# Sequence edits in a minibinder against Gp157

Target, Gp157: MNVKCIRFLSAENIVADLVEETDDYITIRDAIVAMPIEDGSKVGFAPFAPLQDPNESELTIPKSMVMYITKVAPNLEEQYNSMFQRIVAPNKKIIV

Starting binder: GIRGFKVKETPDGFPVPVFIFDEGGSSDITVEEVERMLRELREAYRRTPNKSSTLRKLFESAERQLEERLRELLEQ

Backbone model:
């Protein structure tokens, strides 16, 4: 995964897996809106595209909509990974 | 880890879950609060009209984290 913090011109702060970037667009996966809760002591997450087709997880965004793409804070990246990281299948440990 | 959960509506009336996380170290959450959050989470999941892949992962992760929190609290 290539987790980035992305801010759109519409002012959303997005955390997403950056799957592809071209001159004209980016493709992101599992995009969530990150918002500060209270005085920033907590972070709220909500899906960026809650009405997206159930079989889709990617979004293609024109770069003209993107203010910046940057590294995500390490503790936020850890939280993101805990939600979206592919689970290693422990039952493959049949040898146990 | 997960500290809270609430449902807000879009302008079009669709429920959208907001999953609240903190840095950890928040220790005053009760068994009753965790159980309430689990009930609310499961009901929100059932009522959500369109569950994108991303949304399903968020719900599943929140449930997993709340269940782990509950187990920890019951073990004291």
């Amino acid at each position: 995964m290539n987790v980035k913090c992305i801010r759109f011109l519409s002012a959303e702060n997005i955390v997403a897996d950056l799957v592809e970037e071209t001159d004209d667009y980016i493709t992101i996966r599992d995009a969530i809106v990150a918002m500060p809760i209270e005085d920033g002591s907590k972070v709220g997450f909500a899906p960026f595209a809650p009405l997206q087709d159930p079989n889709e997880s990617e979004l293609t965004i024109p770069k003209s909509m993107v203010m910046y793409i940057t590294k995500v804070a390490p503790n936020l990246e850890e939280q993101y990974n805990s939600m979206f990281q592919r689970i290693v299948a422990p039952n493959k440990k049949i040898i146990v | 880890g997960i500290r809270g959960f609430k449902v807000k509506e879009t302008p079009d009336g669709f429920p959208v879950p907001v999953f609240i996380f903190d840095e950890g170290g928040s220790s005053d959450i009760t068994v009753e609060e965790v159980e309430r959050m689990l009930r609310e989470l499961r009901e929100a999941y059932r009522r959500t009209p369109n569950k994108s892949s991303t949304l399903r992962k968020l719900f599943e992760s929140a449930e997993r984290q709340l269940e782990e929190r509950l187990r920890e609290l019951l073990e004291q």

All structures and the effects of all edits are inferred from computational predictions, not measured.

## The binder helix and the target's proline-rich loop

Leu58→Met/Ala62→Phe ranks better than the starting binder and becomes the template, the running best on which later mutants are built. Met58, in the binder's second helix, keeps leucine's contacts with target Ile32, Pro47, Met83 and Phe84 and also reaches Phe45 and Ala46. Its flexible chain may fill this hydrophobic patch better, although Phe62, without steady target contact, could contribute indirectly.

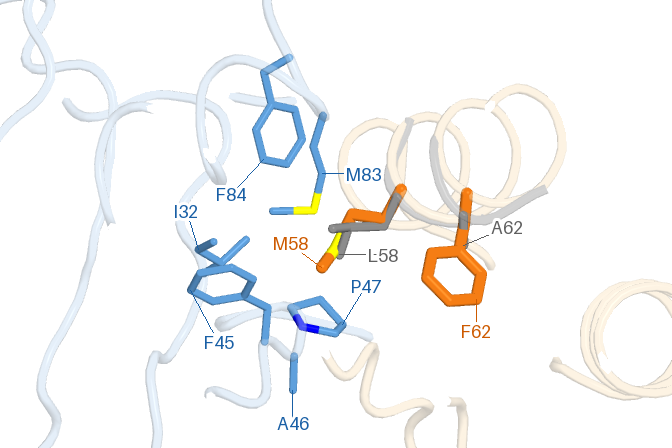
Leu58→Met/Ala62→Phe near target Ile32, Phe45, Pro47 and Met83, with old side chains gray, new ones orange and target residues blue. Here and below, any dashes link polar atoms that lie close in one sampled model; a bond that most other predictions lack is treated as absent in the text.

Lys8→Glu/Phe14→Leu ranks about the same as the template and is not kept. Binder position 8 has no steady target contact with either charge. On the second strand, Leu14 preserves the contact with target Leu51 and adds Pro50, suggesting that an aromatic ring is dispensable here.

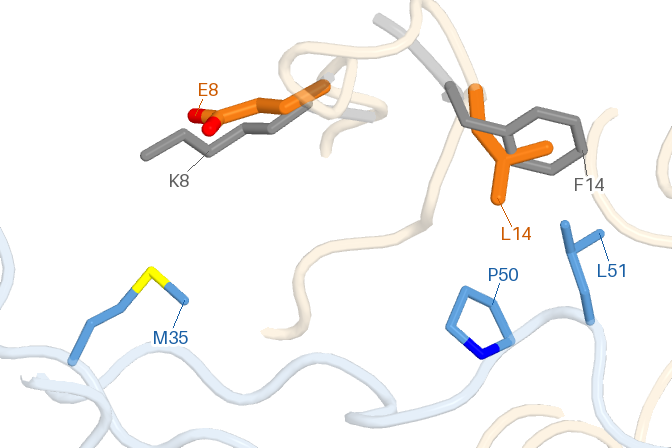
Phe14→Leu/Lys8→Glu, shown with target Met35, Pro50 and Leu51.

Asn50→Ile leaves the ranking essentially unchanged, and the template stands. The loop asparagine only grazes target Pro50 and Leu51, whereas isoleucine rests against Leu51, a nonpolar pairing that brings no evident gain.

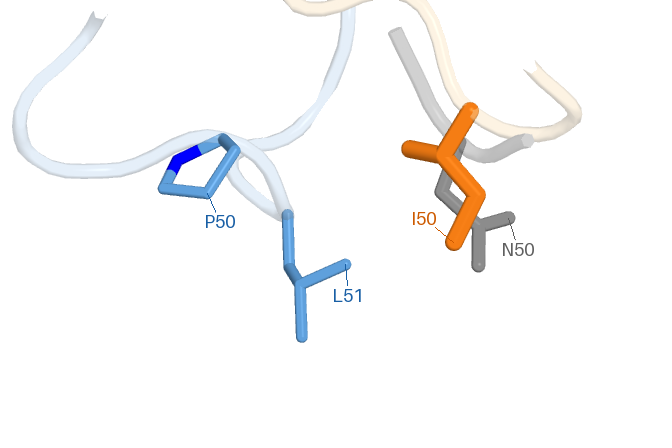
Asn50→Ile beside target Pro50 and Leu51.

Lys8→Glu/Arg56→Ile also ranks level with the template and is dropped. Helical Arg56 only brushes target Pro54, and neither new residue steadily touches the target, so there seems little to lose.

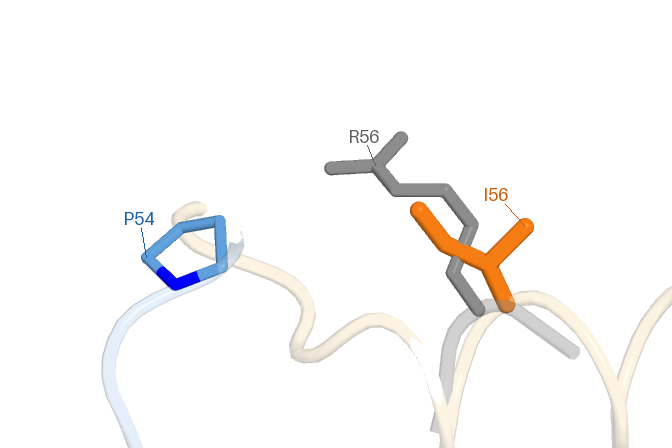
Arg56→Ile near target Pro54.

## The paired strands and their flanking contacts

Gly1→Arg/Phe14→Trp/Phe19→Gln/Ser53→Thr ranks far worse. The binder can no longer be placed reliably, so its new contacts are unknown. In the template, Phe19 pairs its backbone with target Phe45; disturbing that pairing is one possible cause among these edits.

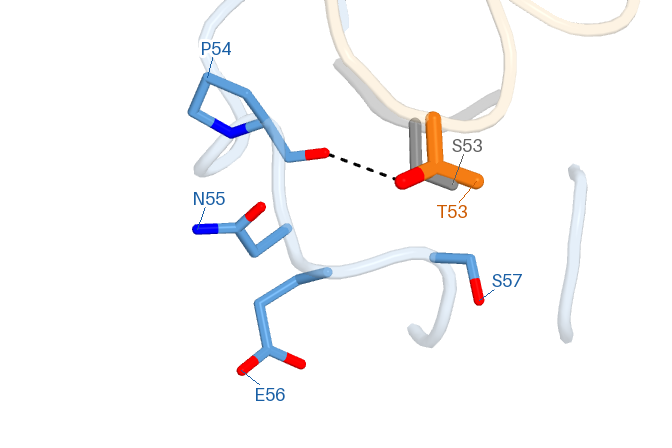
Ser53→Thr with target Pro54, Asn55, Glu56 and Ser57.

Glu23→Leu ranks far higher and becomes the template. Glutamate, in the loop after the second strand, hydrogen-bonds to target Asn75. Leucine instead lies against target Ser41, Lys42, Val43 and Asn75 and forms a backbone hydrogen bond with Ser41. Binder Phe19 and Phe21 also gain contact with target Met83. A nonpolar side chain here probably secures the end of the strand pairing.

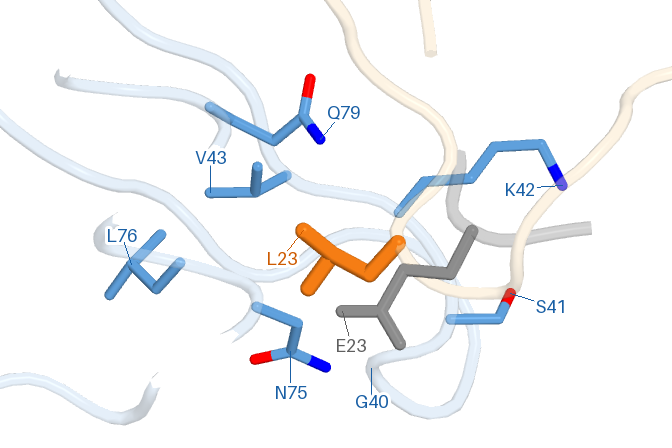
Glu23→Leu among target Ser41, Lys42, Val43 and Asn75.

With Phe19→Tyr, the design ranks far lower. The backbone bond to target Phe45 survives, but both this ring and binder Phe62 lose contact with target Met83. The added hydroxyl is probably hard to accommodate in these nonpolar surroundings, and new hydrogen bonds from binder Asn50 do not compensate.

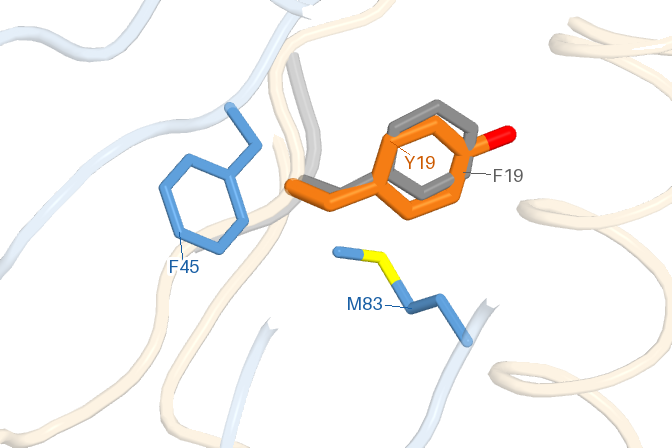
Phe19→Tyr beside target Phe45 and Met83.

Arg3→Tyr/Val18→Ile ranks better, and both edits are carried forward. On the first strand, tyrosine keeps arginine's contact with target Lys42 without placing a positive charge beside it. Ile18 touches target Met35 and Gly44, as valine does. Relief of repulsion is plausible, but the larger isoleucine may also contribute.

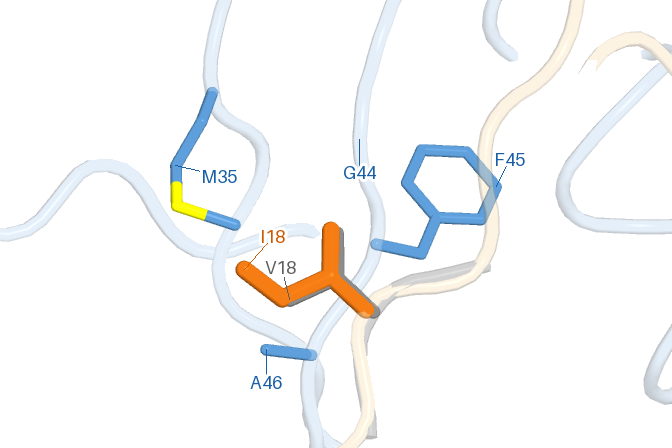
Val18→Ile with target Met35, Gly44, Phe45 and Ala46.

Leu23→Asn/Met58→Gly ranks far below the template. Asn23 hydrogen-bonds to target Gly40, Ser41 and Asn75 but gives up Lys42 and Val43, while Gly58 all but vacates methionine's hydrophobic patch. The added polar bonds apparently cannot replace the lost nonpolar contact.

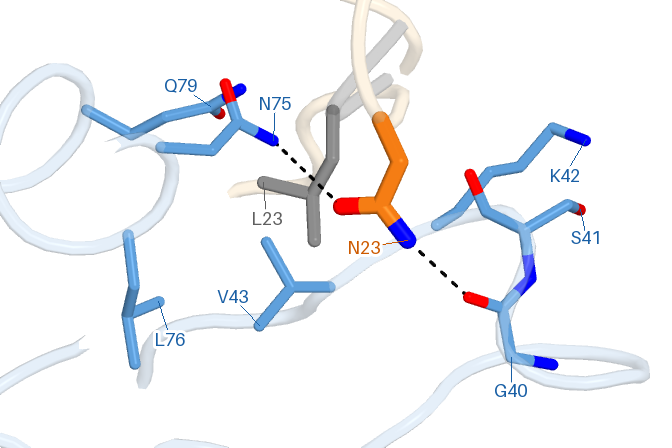
Leu23→Asn among target Gly40, Ser41, Val43 and Asn75.

The Asn50→His/Ser52→Arg/Thr54→Asn/Phe62→Tyr mutant ranks worse. Early in the second helix, Asn54 loses threonine's hydrogen bond to target Asp30 and its contact with Phe84, which may explain the decline. However, Arg52 also shifts from target Gln52 to Pro54, and His50 has no steady partner. Tyr62 still meets target Met83.

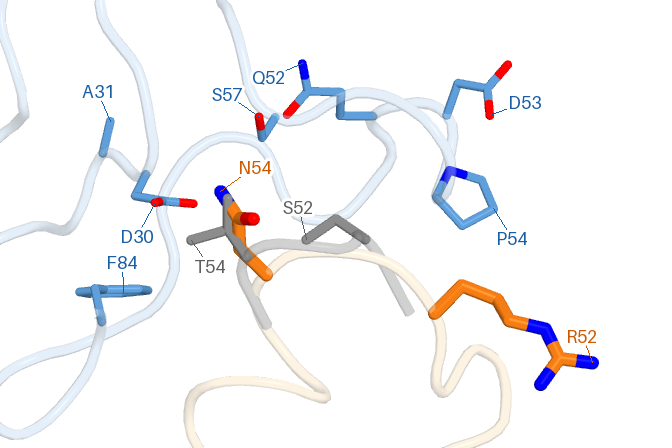
Thr54→Asn/Ser52→Arg with target Asp30, Gln52, Pro54 and Phe84.

Gly1→Leu/Phe21→Leu ranks far worse. Binder position 1 remains peripheral. Leu21 retains the backbone bond to target Val43 but loses Met83, as does binder Phe19. The aromatic ring may be needed to hold this cluster together, although the edits are not separated.

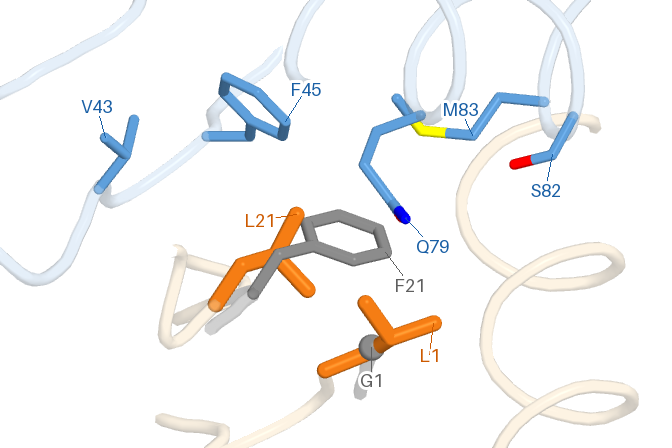
Phe21→Leu/Gly1→Leu with target Val43, Phe45, Gln79 and Met83.

## The rim along the second helix

Ser53→Leu/Arg56→Met makes no appreciable difference to the ranking and is not retained. Leu53 trades a backbone bond to target Pro54 for contact with Ser57, while Met56 settles against target Pro54. These positions appear tolerant, or the changes offset each other.

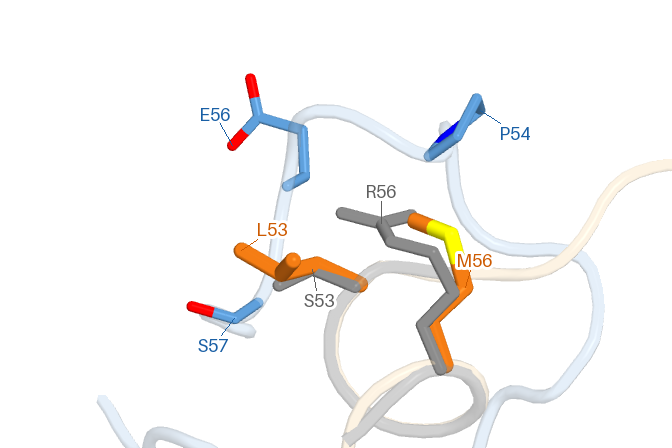
Ser53→Leu/Arg56→Met near target Pro54, Glu56 and Ser57.

Phe14→Tyr/Val16→Ile/Asn50→Ile/Ser61→Gly ranks higher and is adopted as the template. Ile16 spans target Pro47 and Pro50, where valine reaches only the former, and Tyr14 and Ile50 meet target Leu51. Gly61 loses serine's hydrogen bond to the backbone of target Ser82, while binder Arg64 gains one. No single edit can be credited, and Asn50→Ile alone is neutral on an earlier template.

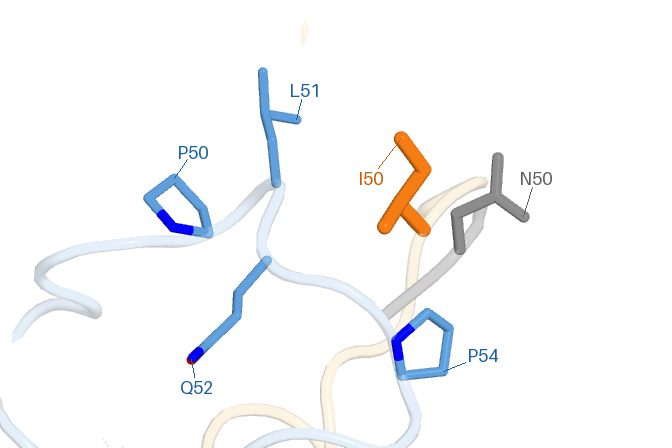
Asn50→Ile with target Pro50, Leu51, Gln52 and Pro54.

## The target helix and the central strand

Val7→Ile/Phe21→Tyr/Leu23→Ala/Met37→Leu ranks lower. Binder positions 7 and 37 make no steady target contact. Both backbone bonds at 21 and 23 to the target strand region persist, but neither side chain now lies against target Val43, and Ala23 also loses target Asn75 and Leu76. Thinner packing is the likely cost.

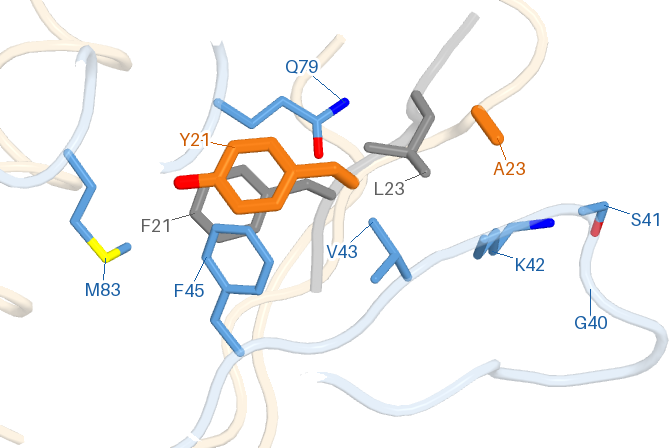
Phe21→Tyr/Leu23→Ala with target Ser41, Val43, Phe45 and Met83.

For Leu23→Tyr/Arg56→Asn, the ranking is far worse. Tyr23 still reaches target Val43, Asn75 and Leu76, but loses leucine's packing against Ser41 and its backbone hydrogen bond to Asn75. Asn56 loses the bond that arginine makes to the backbone of target Pro54 in this template. The ring may fit poorly, though either edit could be responsible.

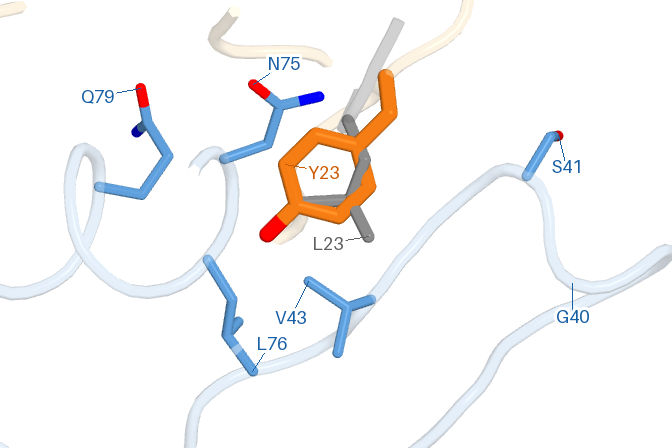
Leu23→Tyr among target Ser41, Val43, Asn75 and Leu76.

Gln65→Phe ranks far lower. The helical glutamine lies against target Ser82, whereas phenylalanine merely skims target Gln79. Binder Tyr3 also loses target Lys42, and Leu23 its hydrogen bond to target Asn75. A bulky ring at this polar edge may shift the binder more widely.

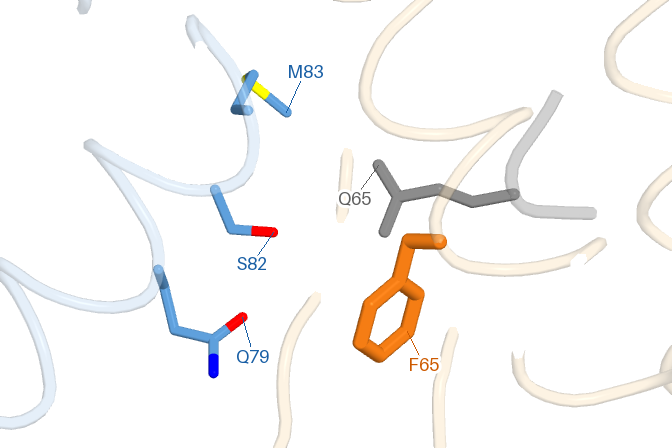
Gln65→Phe near target Gln79, Ser82 and Met83.

Phe19→His/Phe21→Gln/Thr54→Tyr/Lys57→Ala ranks far worse, and no dependable model of the complex emerges. The edits put polar groups where phenylalanines meet target Phe45 and Met83. They also remove the side chains that form a hydrogen bond and a salt bridge with target Asp30. Either disruption could matter.

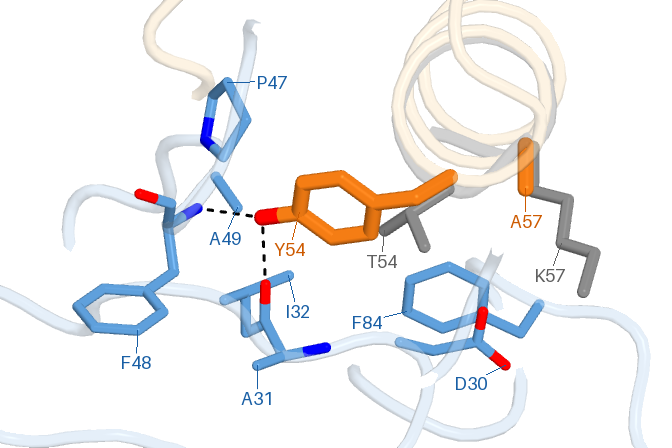
Thr54→Tyr/Lys57→Ala with target Asp30, Ile32 and Phe84.

Tyr3→Phe/Phe19→Leu/Ile20→Glu/Ile50→Ala falls far below the template in rank. Leu19 keeps its backbone bond but loses side-chain contact with target Phe45 and Met83, and Ala50 no longer reaches target Leu51. Phe3 still meets target Lys42, while Glu20 sets a charge against target Ile37, probably a poor match.

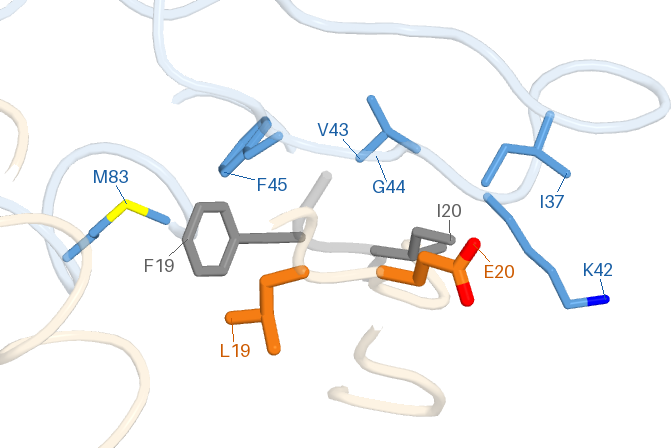
Phe19→Leu/Ile20→Glu with target Ile37, Phe45 and Met83.

Ile18→Ser/Phe19→Val ranks far worse. Ser18 keeps only a glancing contact with target Met35, and Val19 lacks the ring's contacts with target Phe45 and Met83. The backbone bond at 19 again persists, suggesting that strand pairing is insufficient without side-chain packing.

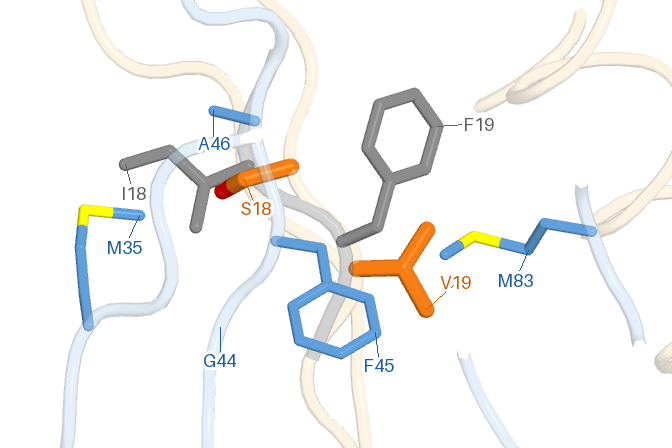
Phe19→Val/Ile18→Ser with target Met35, Phe45 and Met83.

## The whole interface

The best design ranks far above the start and carries Arg3→Tyr/Phe14→Tyr/Val16→Ile/Val18→Ile/Glu23→Leu/Asn50→Ile/Leu58→Met/Ser61→Gly/Ala62→Phe.

Final binder: GIYGFKVKETPDGYPIPIFIFDLGGSSDITVEEVERMLRELREAYRRTPIKSSTLRKMFEGFERQLEERLRELLEQ

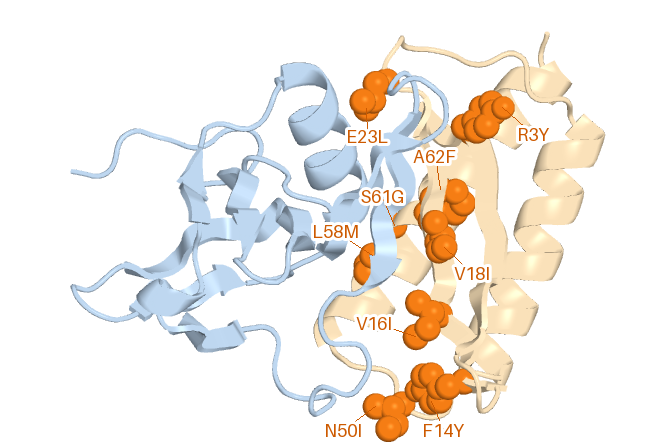
The final complex, with the target pale blue, the binder pale orange and side chains that differ from the start as orange spheres.

The predictions favor a binder whose backbone pairs with target Phe45, Val43 and Ser41 through positions 19, 21 and 23. They favor phenylalanine at 19 and 21, against target Phe45 and Met83, and leucine at 23, against target Val43 and Leu76. Single edits support Phe19, Leu23 and the polar Gln65 beside target Ser82; the other preferences rest on combined edits.

Around this core, the higher-ranking designs place Met58 in the hydrophobic patch around target Ile32 and Phe84, isoleucines at 16, 18 and 20, and uncharged Tyr3 beside target Lys42. They retain Thr54 and Lys57 as polar partners for target Asp30.

The predictions disfavor shrinking the core side chains or making them polar, even by a hydroxyl at 19, and placing phenylalanine at 65. Extra nonpolar contact at binder positions 50, 53 and 56 brings no predicted benefit by itself.